Biochemist: A phenylalanine on one of the target's helices sits between two helices of a 77-residue minibinder. The target is a DUF192 domain-containing protein from Methanobacteriaceae.

Target sequence: MIKIKIADNYFKRLIGLMFKRDIDYGLLIILKYGSSIHTCFMLFTIDVYFLDENKIIIDKITLKPWKYYKTRKKAKYVFEVKENSINLKIGDRLDF

Starting binder: SEEAEELEEEINALAKEIYDRLMDVLDRAAQRRIEEEGEGAEPPLDAAEVAAQYPEETREIARLFIRLARLLIRRNQ

In silico complex, binder last:
């Protein structure tokens, strides 16, 4: 079971996983006005899961540092983990 | 304390401004790429190349990060 940390203010949303060499948790971000994420200032590759309002995975992408991605689907949450650290698929529910 | 709360609010407001400006420049570059190359030119976009294309916006974002660093130093005092 992976530990989940929630970015509940703009400082946590801005910093996110910047400057970290590695993580042993997943970062959950609540999307307010968009469905996009960036990996600026990141030092490692992440797997990114987009979730709808029912916490169902609706899009997935792997991002290297210094990338930007905007899902075309209506996402409410983003969940970021170290590349290949969990095995979740589109249609799975994330419990948090 | 009231002073600590005001500092945290200032940090959050600055972080929001930086976040909004960063996402805006990245989104504008993504939209421009679609218009020039069609929808086949899909994400992910290379953010470092975007920074080179928008140097004035990048410099402003950098200045705001420096301001944020100053606030973080004050918070630790």
């Amino acid at each position: 079971m992976i530990k989940i940390k929630i970015a509940d203010n703009y400082f946590k949303r801005l910093i996110g996983l910047m400057f970290k060499r590695d993580i042993d948790y997943g970062l959950l971000i609540i999307l307010k006005y968009g469905s996009s994420i960036h990996t600026c200032f990141m030092l490692f590759t992440i797997d990114v899961y987009f979730l709808d309002e029912n916490k169902i995975i609706i899009d997935k992408i792997t991002l290297k540092p210094w990338k930007y991605y905007k899902t075309r689907k209506k996402a409410k949450y983003v969940f970021e983990v170290k590349e290949n650290s969990i095995n979740l698929k589109i249609g799975d529910r994330l419990d948090f | 304390s009231e002073e600590a709360e005001e500092l945290e609010e200032e940090i959050n407001a600055l972080a929001k401004e930086i976040y909004d400006r960063l996402m805006d420049v990245l989104d504008r570059a993504a939209q421009r790429r679609i218009e020039e190359e069609g929808e086949g030119a899909e994400p992910p976009l290379d953010a470092a190349e975007v920074a080179a294309q928008y140097p004035e916006e990048t410099r402003e974002i950098a200045r705001l990060f420096i301001r944020l660093a100053r606030l973080l130093i004050r918070r630790n005092q």

How do they fit together?

Structural biologist: That phenylalanine, F11, and its neighbours Y10 and L14 meet binder helix 1, with helix 3 alongside. Further along, the binder's loop and the start of helix 2 lie against the target's W66 to Y69. Every structure and effect on binding described here is computed rather than measured.

Biochemist: Each candidate is compared with its parent, the best design so far. What does E42D do in the binder's loop?

Structural biologist: It ranks about level, so the parent stays. E42 only grazes the target's R72, and the shorter aspartate has no lasting partner, so there seems little to lose.

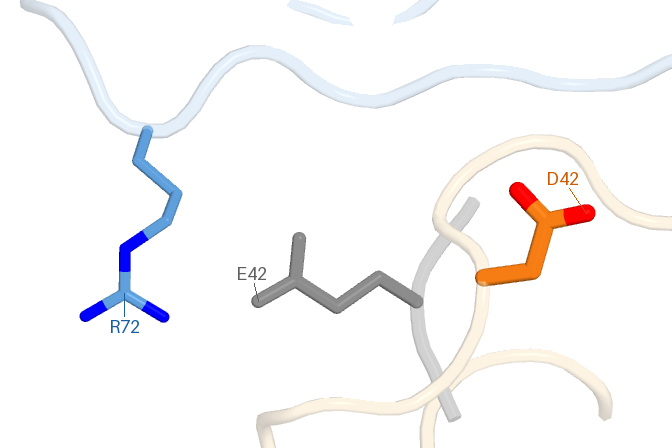
E42D near the target's R72, with the old side chain gray, the new one orange and target residues blue. Only one of the repeated predictions is pictured each time, with dashes for its possible hydrogen bonds; the text goes by what most predictions agree on, which may be fewer bonds.

Biochemist: What about A15K, in helix 1?

Structural biologist: The predicted effect is strongly negative. The alanine nestles against the target's Y10, F11 and L14, whereas the lysine candidate cannot be placed reliably. A long, charged side chain probably suits neither the space nor its hydrophobic lining.

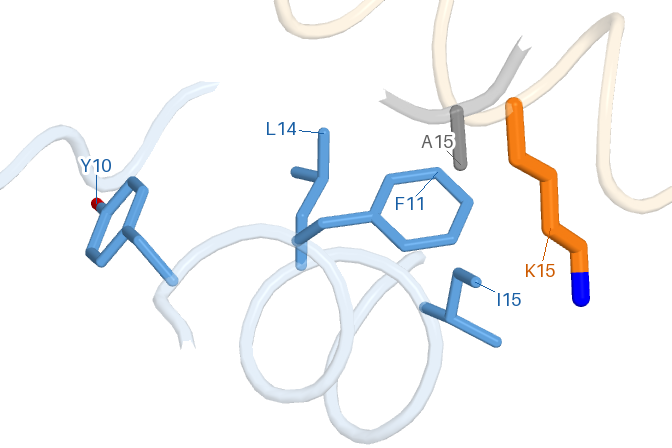
A15K beside the target's Y10, F11, L14 and I15.

Biochemist: And next door, K16Y?

Structural biologist: It ranks worse. K16 rests against the target's Y10, and with tyrosine the binding arrangement becomes uncertain. Lysine can lay its flexible chain along an aromatic ring, a fit that a second ring may not reproduce.

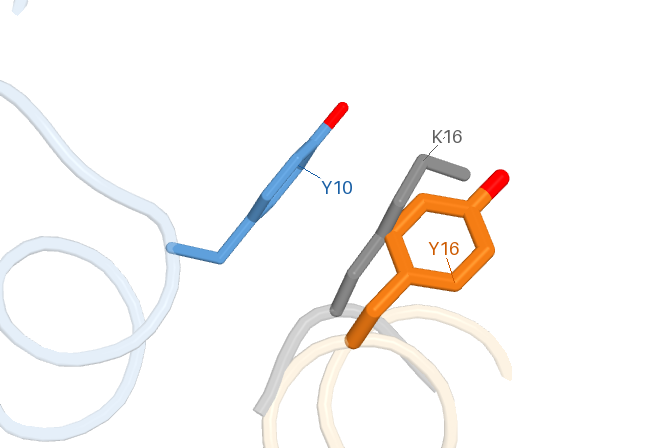
K16Y with the target's Y10.

Biochemist: How does A15Q fare?

Structural biologist: It comes out far behind in the prediction, with no dependable placement against the target's Y10, F11 and L14. Glutamine is neutral, so charge alone cannot explain the trouble at this position.

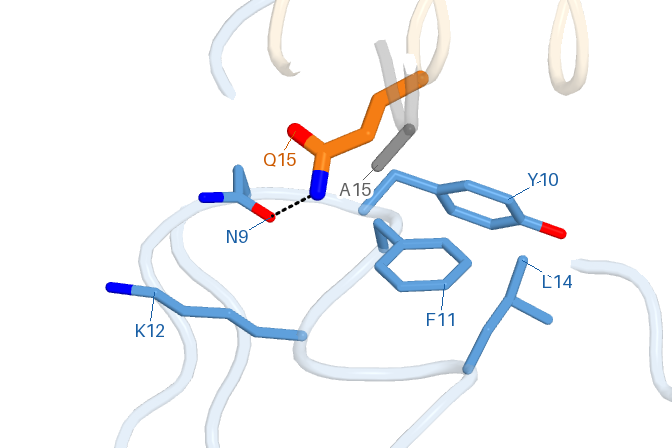
A15Q among the target's N9, Y10, F11, K12 and L14.

Biochemist: What happens with K16D?

Structural biologist: It underperforms badly in silico. No trustworthy structure shows what replaces the contact with the target's Y10, but a short, negative side chain is plausibly a poor partner for that ring.

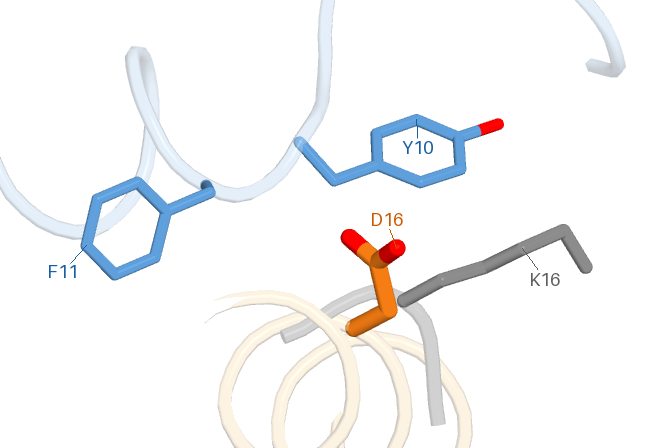
K16D near the target's Y10 and F11.

Biochemist: And A15I?

Structural biologist: It ranks worse, and the binder's position is again unresolved. Isoleucine is hydrophobic like the target patch around the alanine, which points to bulk as the likely problem.

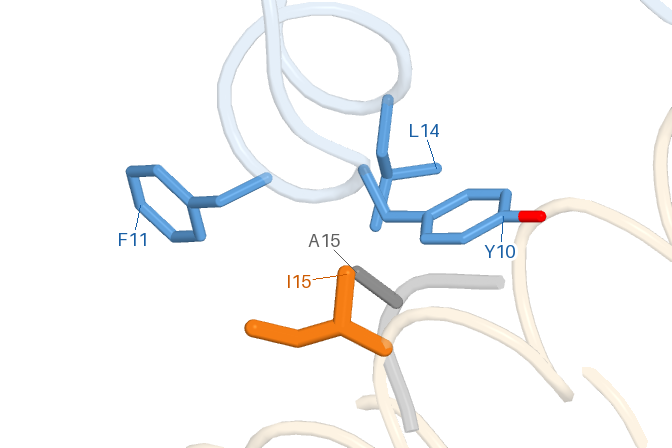
A15I with the target's Y10, F11 and L14.

Biochemist: In the loop, what does L45Q do?

Structural biologist: Its predicted effect is sharply negative. L45 lies against the target's Y68, and their backbones share a hydrogen bond. Glutamine could offer the same backbone, so I suspect poorer packing, though this complex is too uncertain to tell.

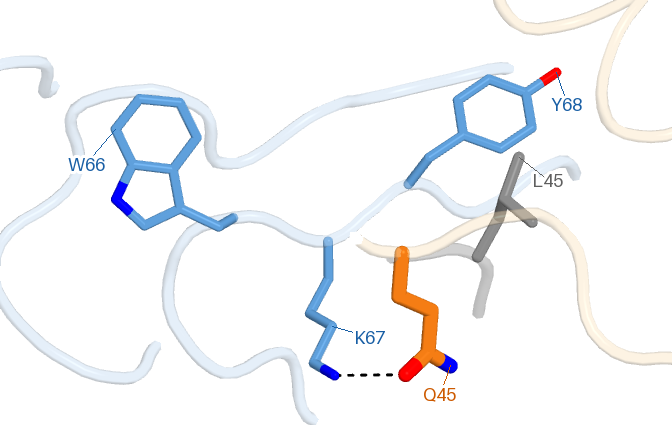
L45Q alongside the target's W66, K67 and Y68.

Biochemist: What about N12R, in helix 1?

Structural biologist: That candidate ranks far worse. N12 hydrogen-bonds to the backbone of the target's Y10 and F11, while arginine yields no convincing arrangement. Exposed backbone NH groups at the start of a helix favor an acceptor, which may be what arginine lacks here.

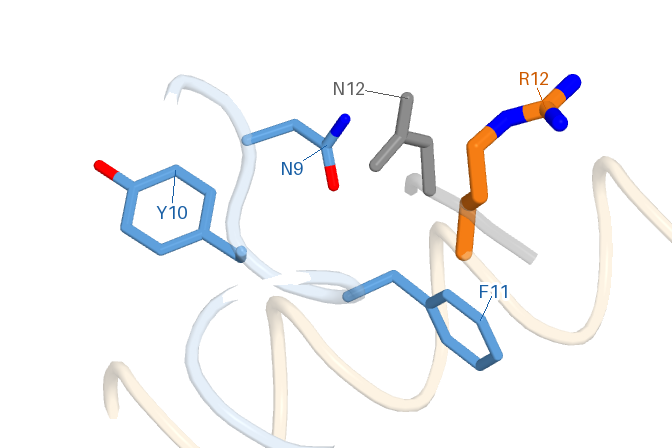
N12R beside the target's N9, Y10 and F11.

Biochemist: And A30N, further along that helix?

Structural biologist: It outperforms the parent in silico and takes its place. Asparagine touches the target's Y68, as alanine does. Elsewhere, binder M23, A47 and F65 gain contacts with the target's S36, K67 and M18, respectively, so the benefit may come from the interface settling differently.

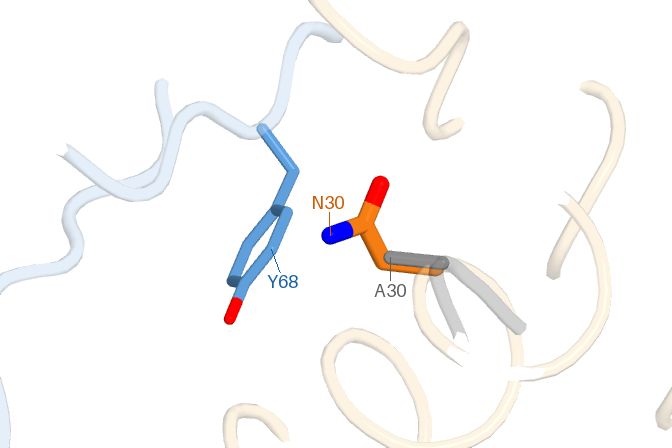
A30N with the target's Y68.

Biochemist: With N30 carried forward, how does L72Y do in helix 3?

Structural biologist: The predicted effect is roughly neutral, and leucine stays. Either side chain leans on the target's F11, suggesting room for a ring but no particular reward.

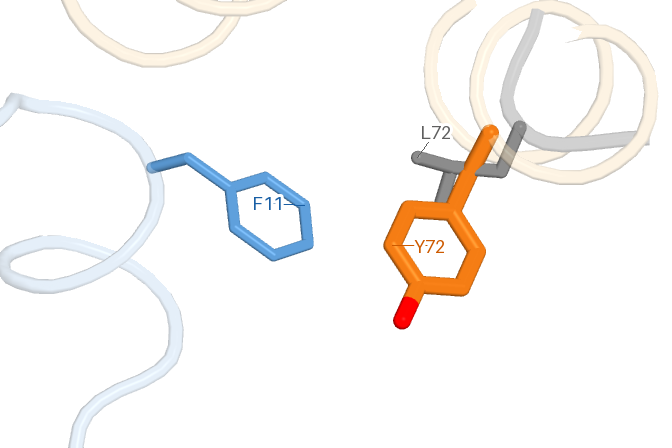
L72Y next to the target's F11.

Biochemist: And L68K, in the same helix?

Structural biologist: It falls far behind in the prediction. L68 sits against the target's F11, whereas lysine merely brushes the target's F19. The binder shifts and finds other contacts, but its N12 loses the hydrogen bond to target Y10, and its A15 leaves Y10 and F11. A charge beside F11 probably disrupts the hydrophobic cluster.

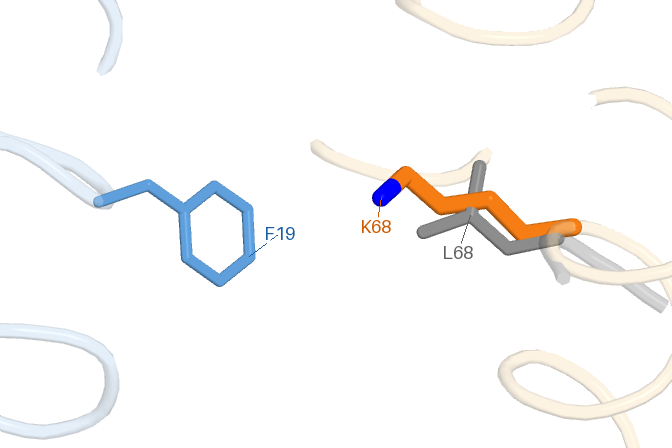
L68K and the target's F19, with the old binder laid onto the new pose.

Biochemist: What does N12E do?

Structural biologist: The predicted effect is positive, making this the new parent. Glutamate keeps the hydrogen bonds to the backbone of target Y10 and F11, still touches Y10, and adds packing against the target's N9. A negative acceptor should suit the start of that helix. Elsewhere, binder P44 gains target Y69, while some contacts go, including binder A15 with target L14.

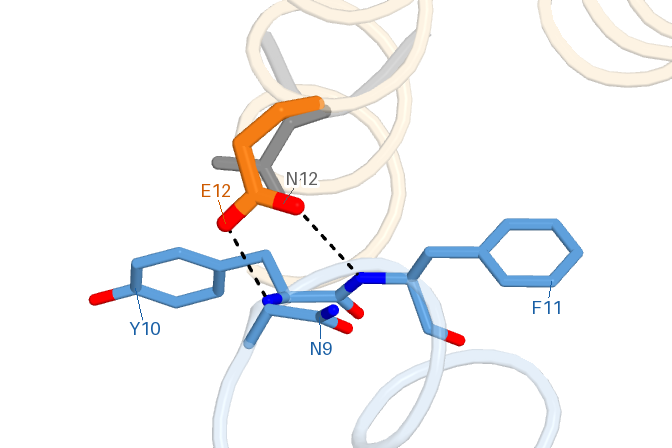
N12E with the target's N9, Y10 and F11.

Biochemist: With E12 and N30 in place, what about A15L?

Structural biologist: It ranks far worse. Leucine contacts the target's F11 and L14 instead of Y10 and F11. Helix 1 picks up contacts further along, but its E12 loses hold of the target's N9 and Y10. As with the other replacements for this alanine, extra bulk seems to be the obstacle.

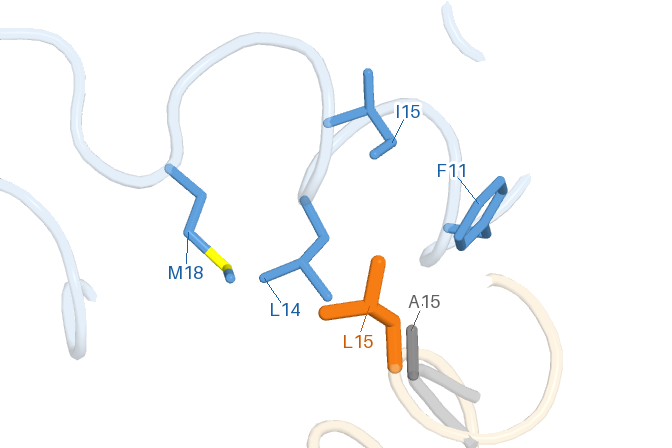
A15L near the target's F11, L14, I15 and M18, with the old binder laid onto the new pose.

Biochemist: How does P44E fare in the loop?

Structural biologist: It comes out about even in the prediction, so proline remains. Of proline's target partners, I61, L63, K67 and Y69, glutamate keeps L63 and K67. Its charge near that lysine might offset the lost packing, although no salt bridge appears.

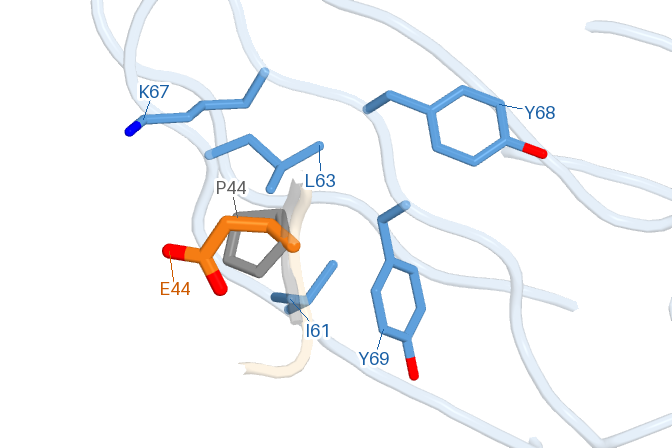
P44E facing the target's I61, L63, K67, Y68 and Y69.

Biochemist: And P44L?

Structural biologist: That one underperforms in silico. Leucine keeps the target's K67 and Y69 but gives up I61 and L63, and a salt bridge the parent makes between binder D27 and target K70 disappears. Hydrophobicity alone apparently cannot replace proline's compact shape.

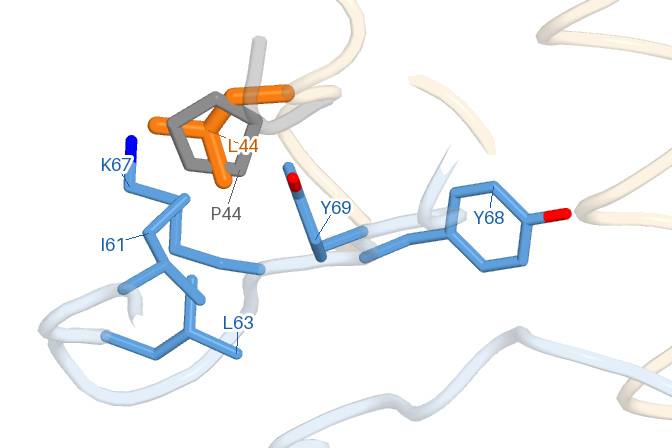
P44L beside the target's I61, L63, K67, Y68 and Y69.

Biochemist: What does L45Q do on this parent?

Structural biologist: It ranks worse here too. Both the backbone hydrogen bond and the packing with the target's Y68 survive, while binder M23 trades target S36 for H38. Those contacts don't readily explain the drop; leucine may simply cover the ring better than a polar amide.

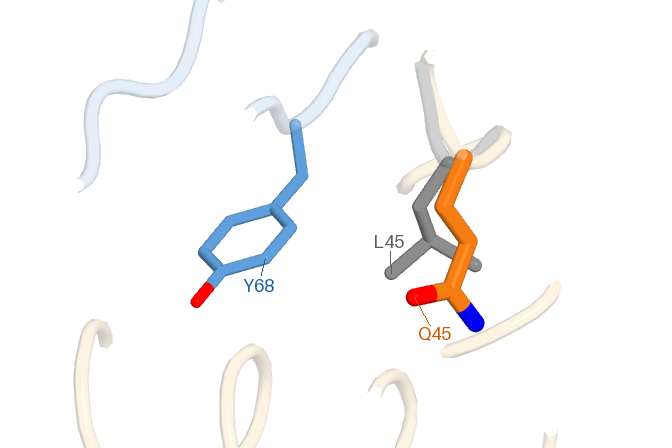
L45Q with the target's Y68.

Biochemist: Back in helix 1, what about E12S?

Structural biologist: The predicted effect is negative. Serine only skims the target's Y10, losing glutamate's hydrogen bonds to the backbone and its contact with target N9. It is probably too short to span the gap.

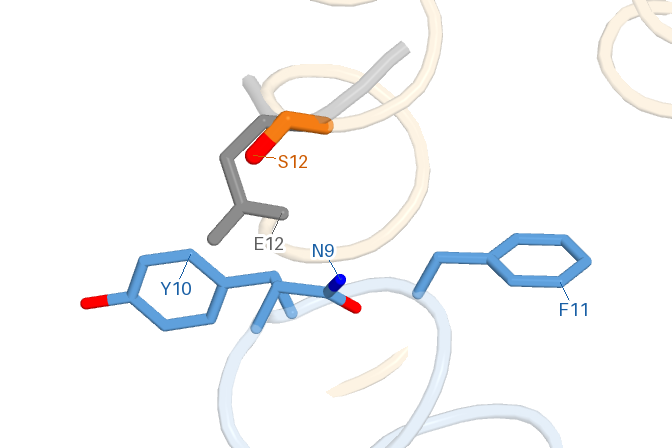
E12S near the target's N9, Y10 and F11.

Biochemist: And K16I?

Structural biologist: It underperforms by a wide margin in silico. Isoleucine still meets the target's Y10, but binder D27 swaps its salt bridge with target K70 for other contacts, and binder A47 loses target K67. Tyrosine, aspartate and isoleucine all lack lysine's positive charge and flexibility, either of which might matter, though the local contact doesn't settle it.

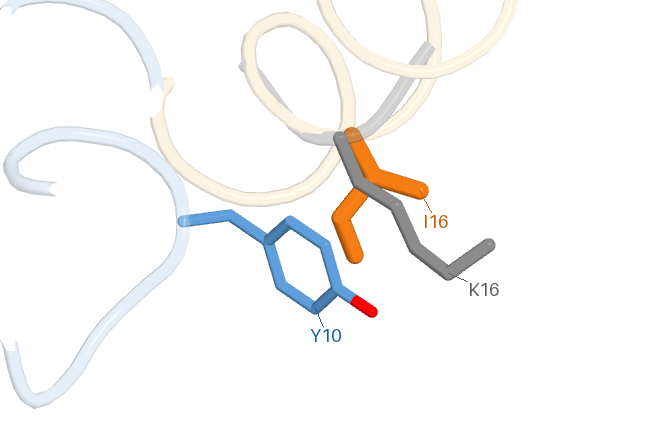
K16I next to the target's Y10.

Biochemist: What happens with A47W, in helix 2?

Structural biologist: It comes out far behind in the prediction. Tryptophan keeps the backbone hydrogen bond and packing with the target's W66, and touches target C40 in place of K67. Binder D46 gains a salt bridge to that lysine, while binder M23 loses target S36. This doesn't account for so large a fall, though crowding is possible.

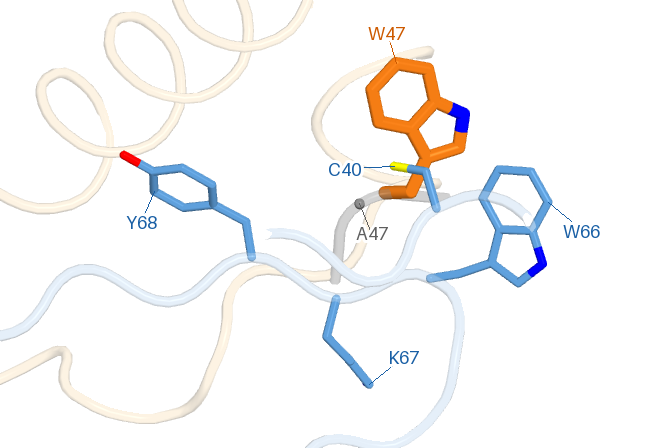
A47W among the target's C40, W66, K67 and Y68.

Biochemist: Which design is best overall?

Structural biologist: The one carrying A30N and N12E. It ranks far better than the start, and its interface is predicted with confidence.

Final binder: SEEAEELEEEIEALAKEIYDRLMDVLDRANQRRIEEEGEGAEPPLDAAEVAAQYPEETREIARLFIRLARLLIRRNQ

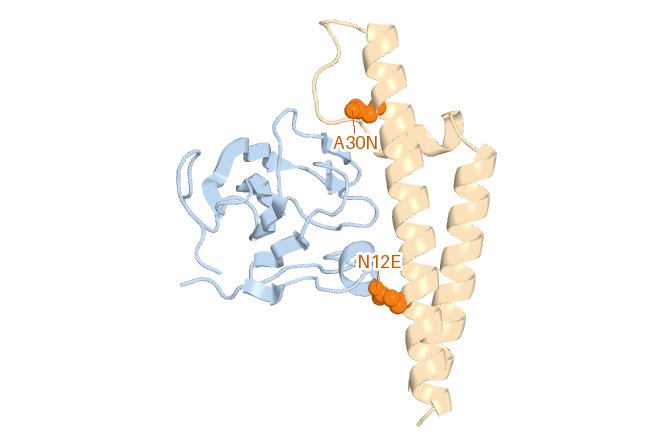
The whole final complex, with the target pale blue, the binder pale orange and the side chains changed by N12E and A30N as orange spheres.

Biochemist: So what does this target want from a binder?

Structural biologist: At the target's Y10 and F11, the predictions favor an acceptor at binder position 12 that reaches the backbone, with glutamate ahead of asparagine. They also favor tiny alanine at 15 and lysine at 16. Hydrophobic binder residues, including I11, I18, F65 and L72, cover the target's F11 and L14, although of these only L72 is varied.

Along the target's W66 to K70, the modelled binder pairs backbones through L45 and A47, preferring leucine to glutamine at the former and alanine to tryptophan at the latter. Its N30 lies against target Y68, and its D27 bridges to target K70. There is some latitude for aspartate at binder position 42, glutamate at 44 and tyrosine at 72.

The predictions argue against bulk at binder positions 15 and 47, arginine or serine at 12, leucine at 44, giving up the lysine at 16, and putting one at 68 beside the target's F11.